Substitutions in a nanobody directed at a HIT family protein

The target was a HIT family protein from Gammaproteobacteria.

Target sequence: MYNHEPKNYSCPFCRMSQNGISQENDIVYEADNVFACISLDHHENSGPTFLVVPKLHVENIYDITDELLSEVMKVAKSIAIQARELWDTDGITIWQHNEPSGSQDVWHLHVHVKCRFAGDNLYASKNIKTEDALRNSWARELRTHLSLSQEI

Starting nanobody (the binder), numbered sequentially like the target: QVQLQESGGGSVQPGGSLTLSCAASGYTFSNYSMGWFRQAPGKENEGVAAITPFGGRTTYADSVKGRFTISRDNAKDTVYLRMNSLKPEDTAIYYCASGGMVILQAENVAYWGQGTQVTVSS

In silico complex, binder last:
Amino acid sequence: MYNHEPKNYSCPFCRMSQNGISQENDIVYEADNVFACISLDHHENSGPTFLVVPKLHVENIYDITDELLSEVMKVAKSIAIQARELWDTDGITIWQHNEPSGSQDVWHLHVHVKCRFAGDNLYASKNIKTEDALRNSWARELRTHLSLSQEI
Amino acid sequence: QVQLQESGGGSVQPGGSLTLSCAASGYTFSNYSMGWFRQAPGKENEGVAAITPFGGRTTYADSVKGRFTISRDNAKDTVYLRMNSLKPEDTAIYYCASGGMVILQAENVAYWGQGTQVTVSS
Repeated sequence: MYNHEPKNYSCPFCRMSQNGISQENDIVYEADNVFACISLDHHENSGPTFLVVPKLHVENIYDITDELLSEVMKVAKSIAIQARELWDTDGITIWQHNEPSGSQDVWHLHVHVKCRFAGDNLYASKNIKTEDALRNSWARELRTHLSLSQEI
Repeated sequence: QVQLQESGGGSVQPGGSLTLSCAASGYTFSNYSMGWFRQAPGKENEGVAAITPFGGRTTYADSVKGRFTISRDNAKDTVYLRMNSLKPEDTAIYYCASGGMVILQAENVAYWGQGTQVTVSS
């Protein structure tokens, strides 16, 4: 196992996973092995970013099993399709970071699903903290939409 | 603290025009959708028009489509509702709203204004 996490790491995603969707306002989807939440940040002029996370504590793409990675990516695909439908996005960007030089800063694998709008200039824009009220509204919108689409 | 302050309401005859303004402060206006709701006496609150922060998408209730135009000026932190061809059934208190992308569902509104009265009568 090749890890960068410090000894006695307090993993924020493990904490969220234990609390679950009923107690975490940022969680928008929960299944047996995978959950999804809204990111605390968004890129200036872009829409929200969602994070798809395996419940098992796995730091990076090197250590995750193929089976669990497939479950994570299927959820990421579903969120991309539903966010595109819900908000009429102009595009979706998916990325995943490994190790410090790969821009990883939380030592638990998470796949980013980023909502894009024409002209948002993602790769040159600042990543800024999303105001709590706005983050709560975006999360509620997607959570509700995901719930209704599963019933239909 | 977030404030949404409506202005431009008043009385007008049928077929007339009014423009409502809503000045926002205390938050990052450019990141939020802005919308207008209205409540006529004895009626439920109704979403009227919305404009998104990204891509400039607009949505209108069927009852006002073609007559009302929403716009925003991010440099002034202000949203507008231009109302043309006004009818007596447009009489209501109009509320400015700020929130997420699907703002014309009231549960998605983060911040409300105080309201401004529009009266359309002869």

All structures and outcomes below are computed predictions and have not been tested experimentally.

The sequence containing Tyr27His/Asn108Ser was predicted to bind the target more tightly and became the running best. In CDR1, His27 only grazed target Glu131, as the tyrosine had. In CDR3, Asn108 had rested against target Glu141, whereas Ser108 also hydrogen-bonded to it and, through a backbone hydrogen bond, to target Ser137. These bonds to the target helix may explain the gain, although neither substitution was tested alone.

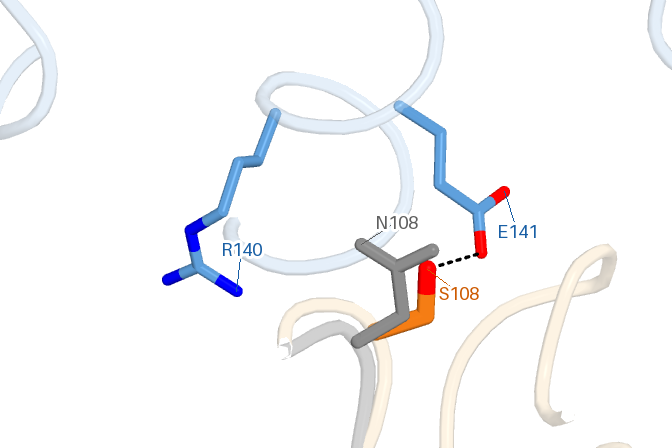
Asn108Ser beside target Arg140 and Glu141, with the old side chain in gray, the new one in orange and target residues in blue. In every panel, a dashed line is a polar contact in that particular model; the text goes by what most predictions agree on, which may be fewer bonds.

The next design carried Tyr32Trp/Phe54Leu and underperformed the running best in predicted binding. In CDR1, Trp32 preserved the tyrosine's hydrogen bond to target Glu131 and its contact with Leu134, and added packing against Glu131 and Ala133. In CDR2, Phe54 had lain against target Asn45, Ser46, Gly47, Phe117 and Trp138, but Leu54 reached only Asn45. Binder Thr28 also lost a hydrogen bond to target Glu131. The pair was discarded, and this design could not apportion the loss between them.

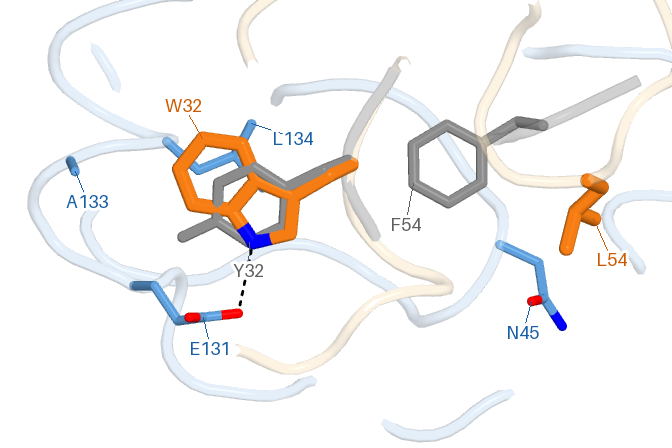
Tyr32Trp/Phe54Leu near target Asn45, Glu131, Ala133 and Leu134, with the old binder laid onto the new pose.

With Arg57Tyr in CDR2, the binder's predicted hold on the target was looser. Arg57 had formed salt bridges with target Asp88 and Asp90, hydrogen-bonded to the Asp88 backbone and leaned against Phe117. Tyrosine merely brushed Asp88. A neutral ring presumably could not replace a long, positively charged side chain at this acidic patch, and arginine was retained.

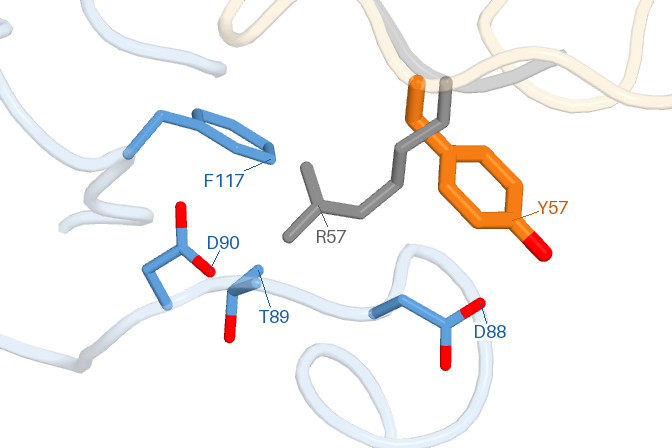
Arg57Tyr with target Asp88, Thr89, Asp90 and Phe117.

For the binder carrying Tyr32Asn, the modelled association was strongly disfavored relative to the running best. Asn32 still touched target Leu134 but lacked the tyrosine's hydrogen bond to Glu131. Although asparagine can donate hydrogen bonds, it was probably too short to reach this carboxylate. A new contact between binder Ala110 and target Ala133 did not compensate.

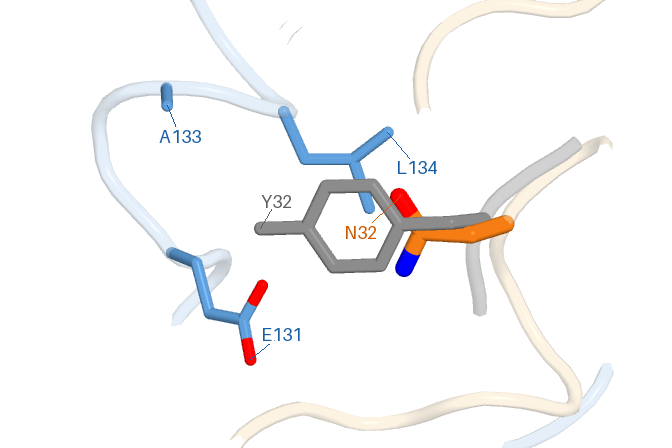
Tyr32Asn with target Glu131, Ala133 and Leu134.

Carrying Met101Ile in CDR3, the nanobody was predicted to be a stronger binder, and this design became the running best. Met101 had contacted target Pro48, Trp87, Phe117 and Trp138. Isoleucine kept only the tryptophans and the backbone hydrogen bond to Glu141. Binder Phe54 also lost its packing against target Trp138, and binder Arg57 its packing against Asp88. The contacts therefore did not explain the gain, though a compact, less flexible side chain may settle against the tryptophans at a lower entropic cost.

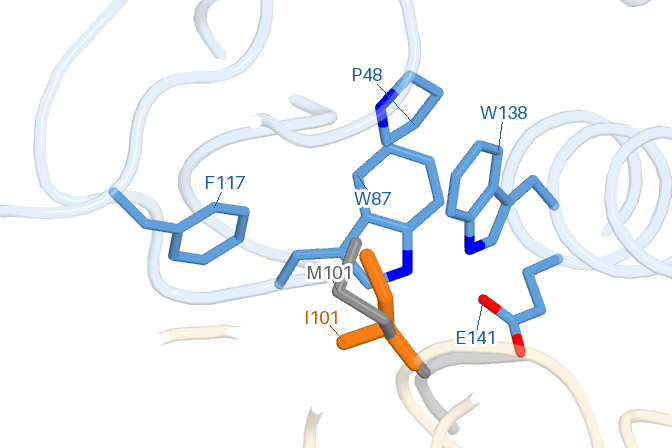
Met101Ile with target Pro48, Trp87, Phe117, Trp138 and Glu141.

The sequence containing Ala110His was predicted to bind more loosely. This CDR3 alanine had made only glancing contact with target Ala133 and Ser137, whereas histidine pressed against Ala133 and Leu134 and hydrogen-bonded to Ser137. Some packing was also regained elsewhere. However, hydrogen bonds disappeared between binder Thr28 and target Glu131, binder Glu107 and target Arg140, and binder Ser108 and target Glu141. The larger residue may have made its own contacts at the expense of these, and alanine stayed.

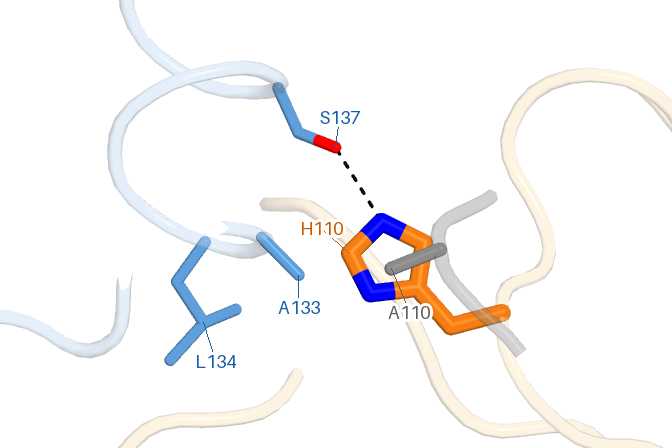
Ala110His with target Ala133, Leu134 and Ser137.

A design carrying Asn31Ser in CDR1 roughly matched the running best in predicted binding. Both residues only skimmed target His42, Ile128, Leu134 and Trp138, so shortening the side chain apparently cost little. The substitution was not carried forward.

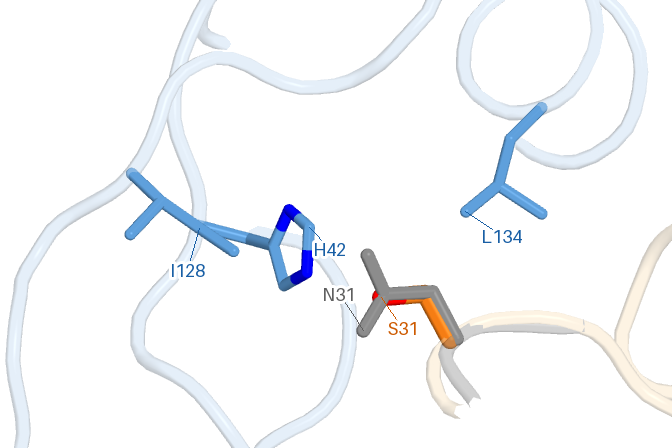
Asn31Ser with target His42, Ile128 and Leu134.

With Thr28Ile, also in CDR1, the computed hold was neither appreciably tighter nor looser. Isoleucine gave up the threonine's side-chain hydrogen bond to target Glu131, packed against that residue instead and preserved the backbone hydrogen bond. The hydroxyl thus seemed replaceable, but the running best kept threonine.

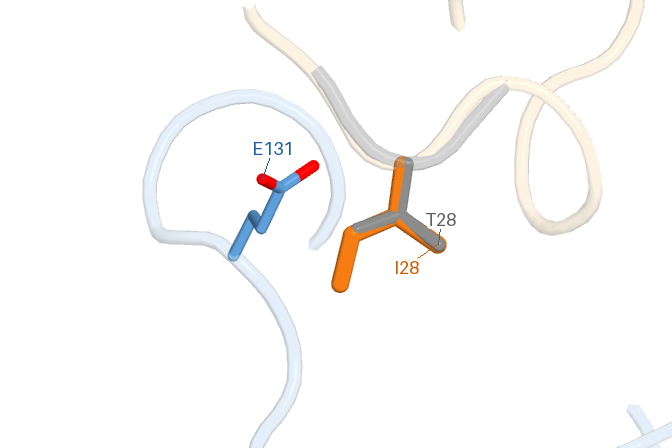
Thr28Ile with target Glu131.

For the binder carrying Phe54Leu/Val109Tyr, association was predicted to be much less favorable than for the running best. Phe54 had covered target Asn45, Ser46, Gly47 and Phe117, while Val109 in CDR3 had lightly touched target Arg140. The variant could not be placed reliably on the target, so its contacts could not be read, nor the loss assigned to either substitution.

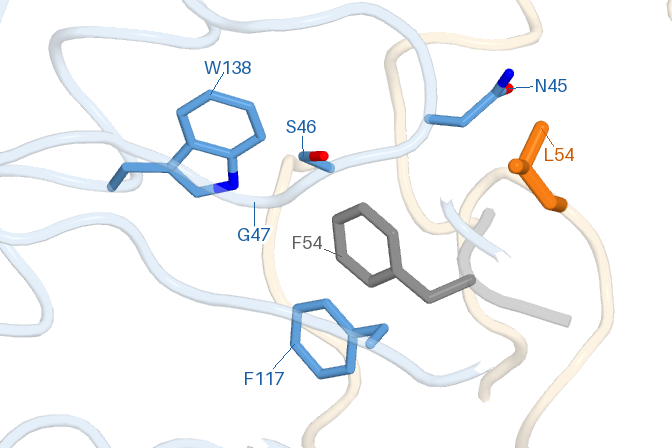
Phe54Leu near target Asn45, Ser46, Gly47, Phe117 and Trp138, with the variant laid onto the earlier design's pose.

Carrying Ile101Phe, the nanobody was expected to be a weaker binder than the running best. The ring kept the isoleucine's contacts with target Trp87 and Trp138, added Pro48 and Phe117, and left the backbone hydrogen bond to Glu141 intact. Like methionine, it touched more of the target than isoleucine yet fared worse. This suggests that a compact shape mattered more here than reach, and isoleucine remained.

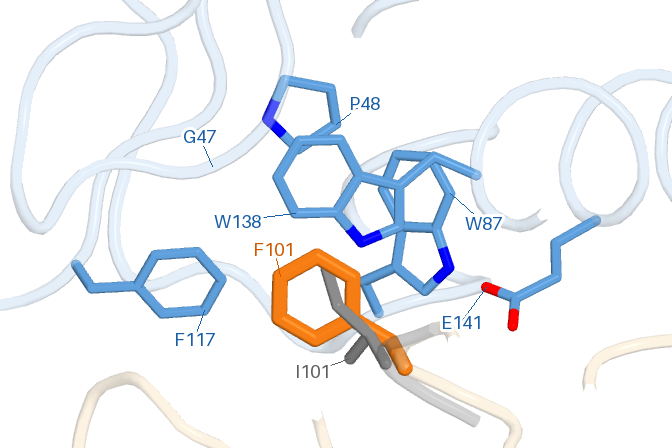
Ile101Phe with target Gly47, Pro48, Trp87, Phe117, Trp138 and Glu141.

The sequence containing Val102Asn in CDR3 bound more tightly in the prediction and became the running best. Valine had rested against target Glu141. Asparagine lost that packing but kept the backbone hydrogen bond to Glu141 and formed a new hydrogen bond to the backbone of target Leu86. Neighboring binder Ile101 also gained contact with target Phe117. The small amide probably suited this position because it could satisfy a main-chain polar group, which valine's side chain cannot do.

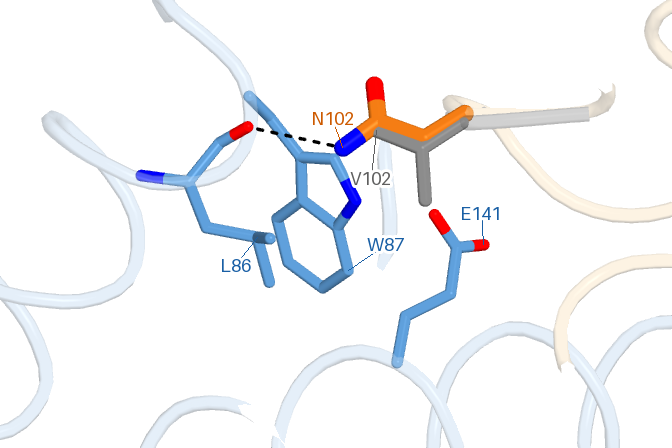
Val102Asn with target Leu86, Trp87 and Glu141.

The binder carrying Phe54Leu alone fell far short of the running best in predicted binding. Leucine touched target Asn45 but lost Ser46, Gly47 and Phe117, and a salt bridge gained between binder Arg57 and target Asp88 did not make up for this. A flat ring probably covers this surface better than a branched aliphatic group. Leucine may therefore have contributed to the losses in both earlier pairs that contained it.

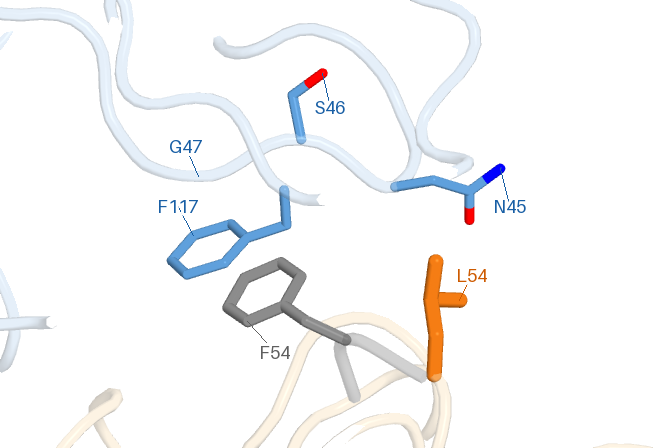
Phe54Leu with target Asn45, Ser46, Gly47 and Phe117.

With Asn102Trp, the predicted hold was much looser. Tryptophan lay against target Trp87 and preserved the backbone hydrogen bond to Glu141, but the bond to the Leu86 backbone vanished. Valine had also lacked that bond, and the indole's bulk may have been a further burden. Asparagine was kept.

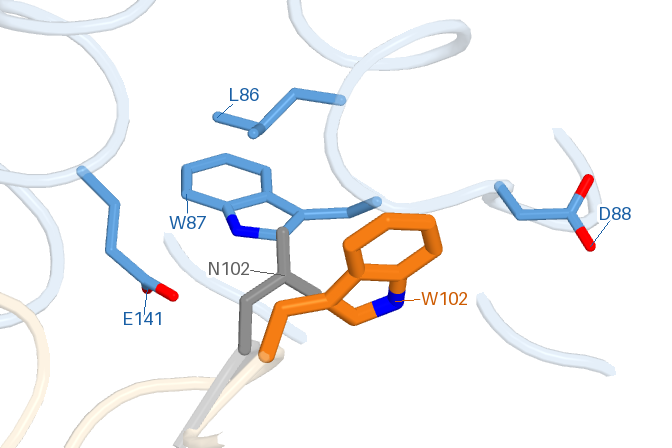
Asn102Trp with target Leu86, Trp87, Asp88 and Glu141.

For the binder carrying Gly99Asn in CDR3, the computed association was heavily disfavored. Glycine had sat in slight contact with target Leu134 and Ser137, and the variant yielded no dependable binding pose. A side chain here might crowd the target helix or disturb a loop conformation that requires glycine, but there were no contacts from which to decide.

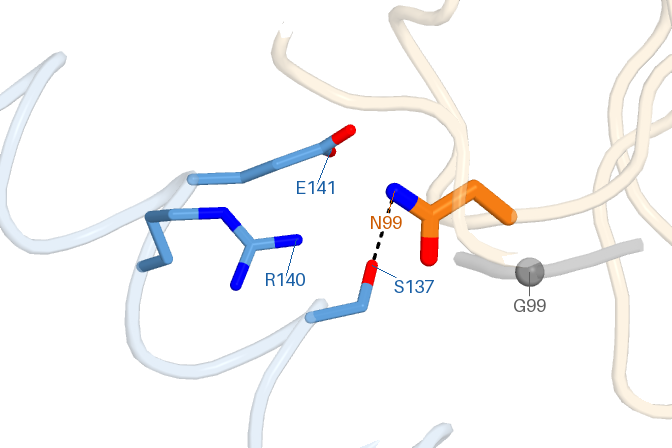
Gly99Asn with target Ser137, Arg140 and Glu141.

Carrying Phe54Tyr, the nanobody was predicted to bind about as well as the running best. Tyrosine covered the same target residues, Asn45, Ser46, Gly47 and Phe117, although binder Tyr32 lost its packing against target Glu131. Taken with the leucine result, this suggested that the aromatic ring was the important feature. The hydroxyl brought no evident benefit, and phenylalanine stayed.

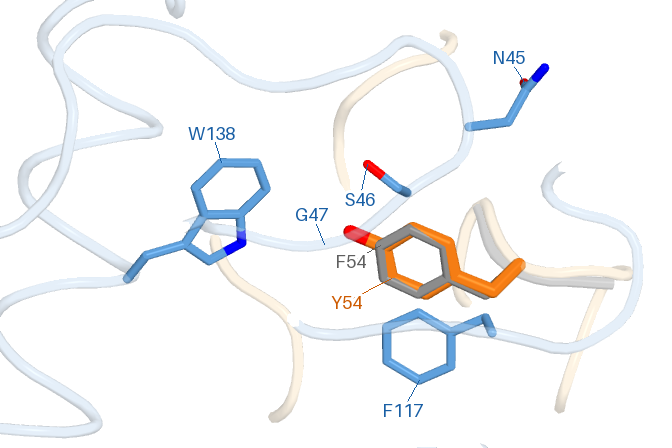
Phe54Tyr with target Asn45, Ser46, Gly47, Phe117 and Trp138.

The sequence containing Tyr111Trp in CDR3 was modelled as binding more loosely. Both rings rested against target Ala133, so the contacts offered no explanation for the loss. Tyrosine was retained.

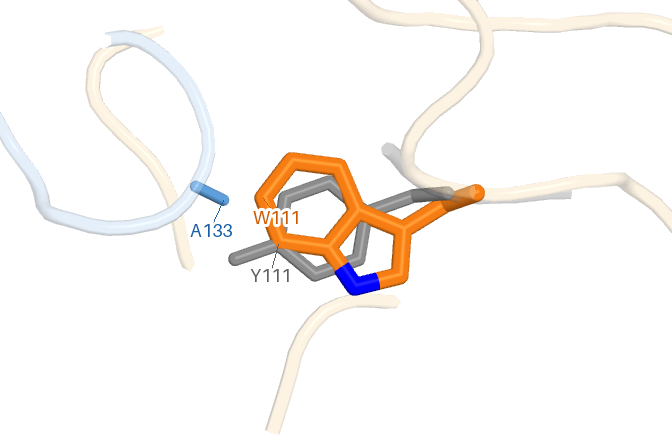
Tyr111Trp with target Ala133.

A design carrying Asn31Gln/Gly99Trp greatly underperformed the running best in predicted binding. Gln31 went beyond the asparagine's light contacts, packing against target His42, Ile128 and Thr130 and hydrogen-bonding to the backbones of Lys129 and Glu131. Trp99 found no stable partner on the target. The binder shifted, and its Phe54 lost target Ser46, Gly47 and Phe117. Given the Gly99Asn result, replacing glycine was the likelier cause, although neither substitution was isolated.

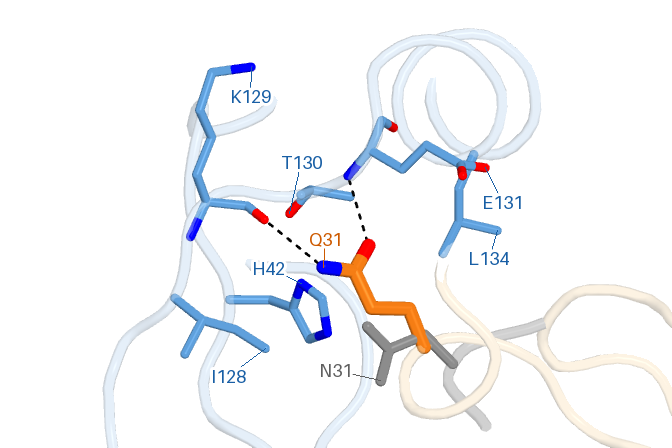
Asn31Gln with target His42, Ile128, Lys129, Thr130, Glu131 and Leu134.

The best design overall carried Tyr27His/Met101Ile/Val102Asn/Asn108Ser. It had a confidently modelled interface and was predicted to bind far better than the starting nanobody.

Final sequence: QVQLQESGGGSVQPGGSLTLSCAASGHTFSNYSMGWFRQAPGKENEGVAAITPFGGRTTYADSVKGRFTISRDNAKDTVYLRMNSLKPEDTAIYYCASGGINILQAESVAYWGQGTQVTVSS

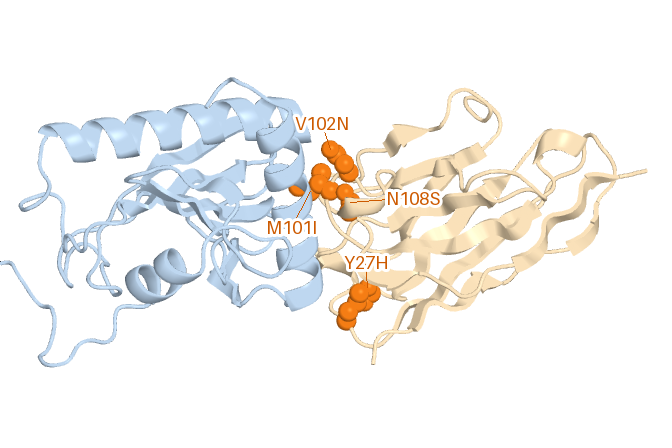
The final complex, with the target in pale blue, the binder in pale orange and the side chains that differ from the start as orange spheres.

Against this target, the predictions favor a CDR3 that combines compact hydrophobic packing with well-placed hydrogen bonds. Binder position 101 is best served by isoleucine against target Trp87, Phe117 and Trp138, and position 102 by a small amide that reaches the Leu86 backbone. The main chain of both positions bonds to target Glu141, and that of binder Glu107 to target Arg140. Serine at binder position 108 bonds to target Ser137 and Glu141, though its benefit was seen only together with His27.

In CDR2, the predictions favor phenylalanine or tyrosine at position 54, over target Asn45, Ser46, Gly47 and Phe117, and arginine at position 57 beside target Asp88 and Asp90. In CDR1, they favor a residue at position 32 long enough to hydrogen-bond to target Glu131, as tyrosine does, while position 28 tolerates isoleucine and position 31 serine. They disfavor leucine at binder position 54, loss of the charge at 57, replacement of Gly99, and larger side chains at 101, 102, 110 and 111, even where the added bulk touches more of the target.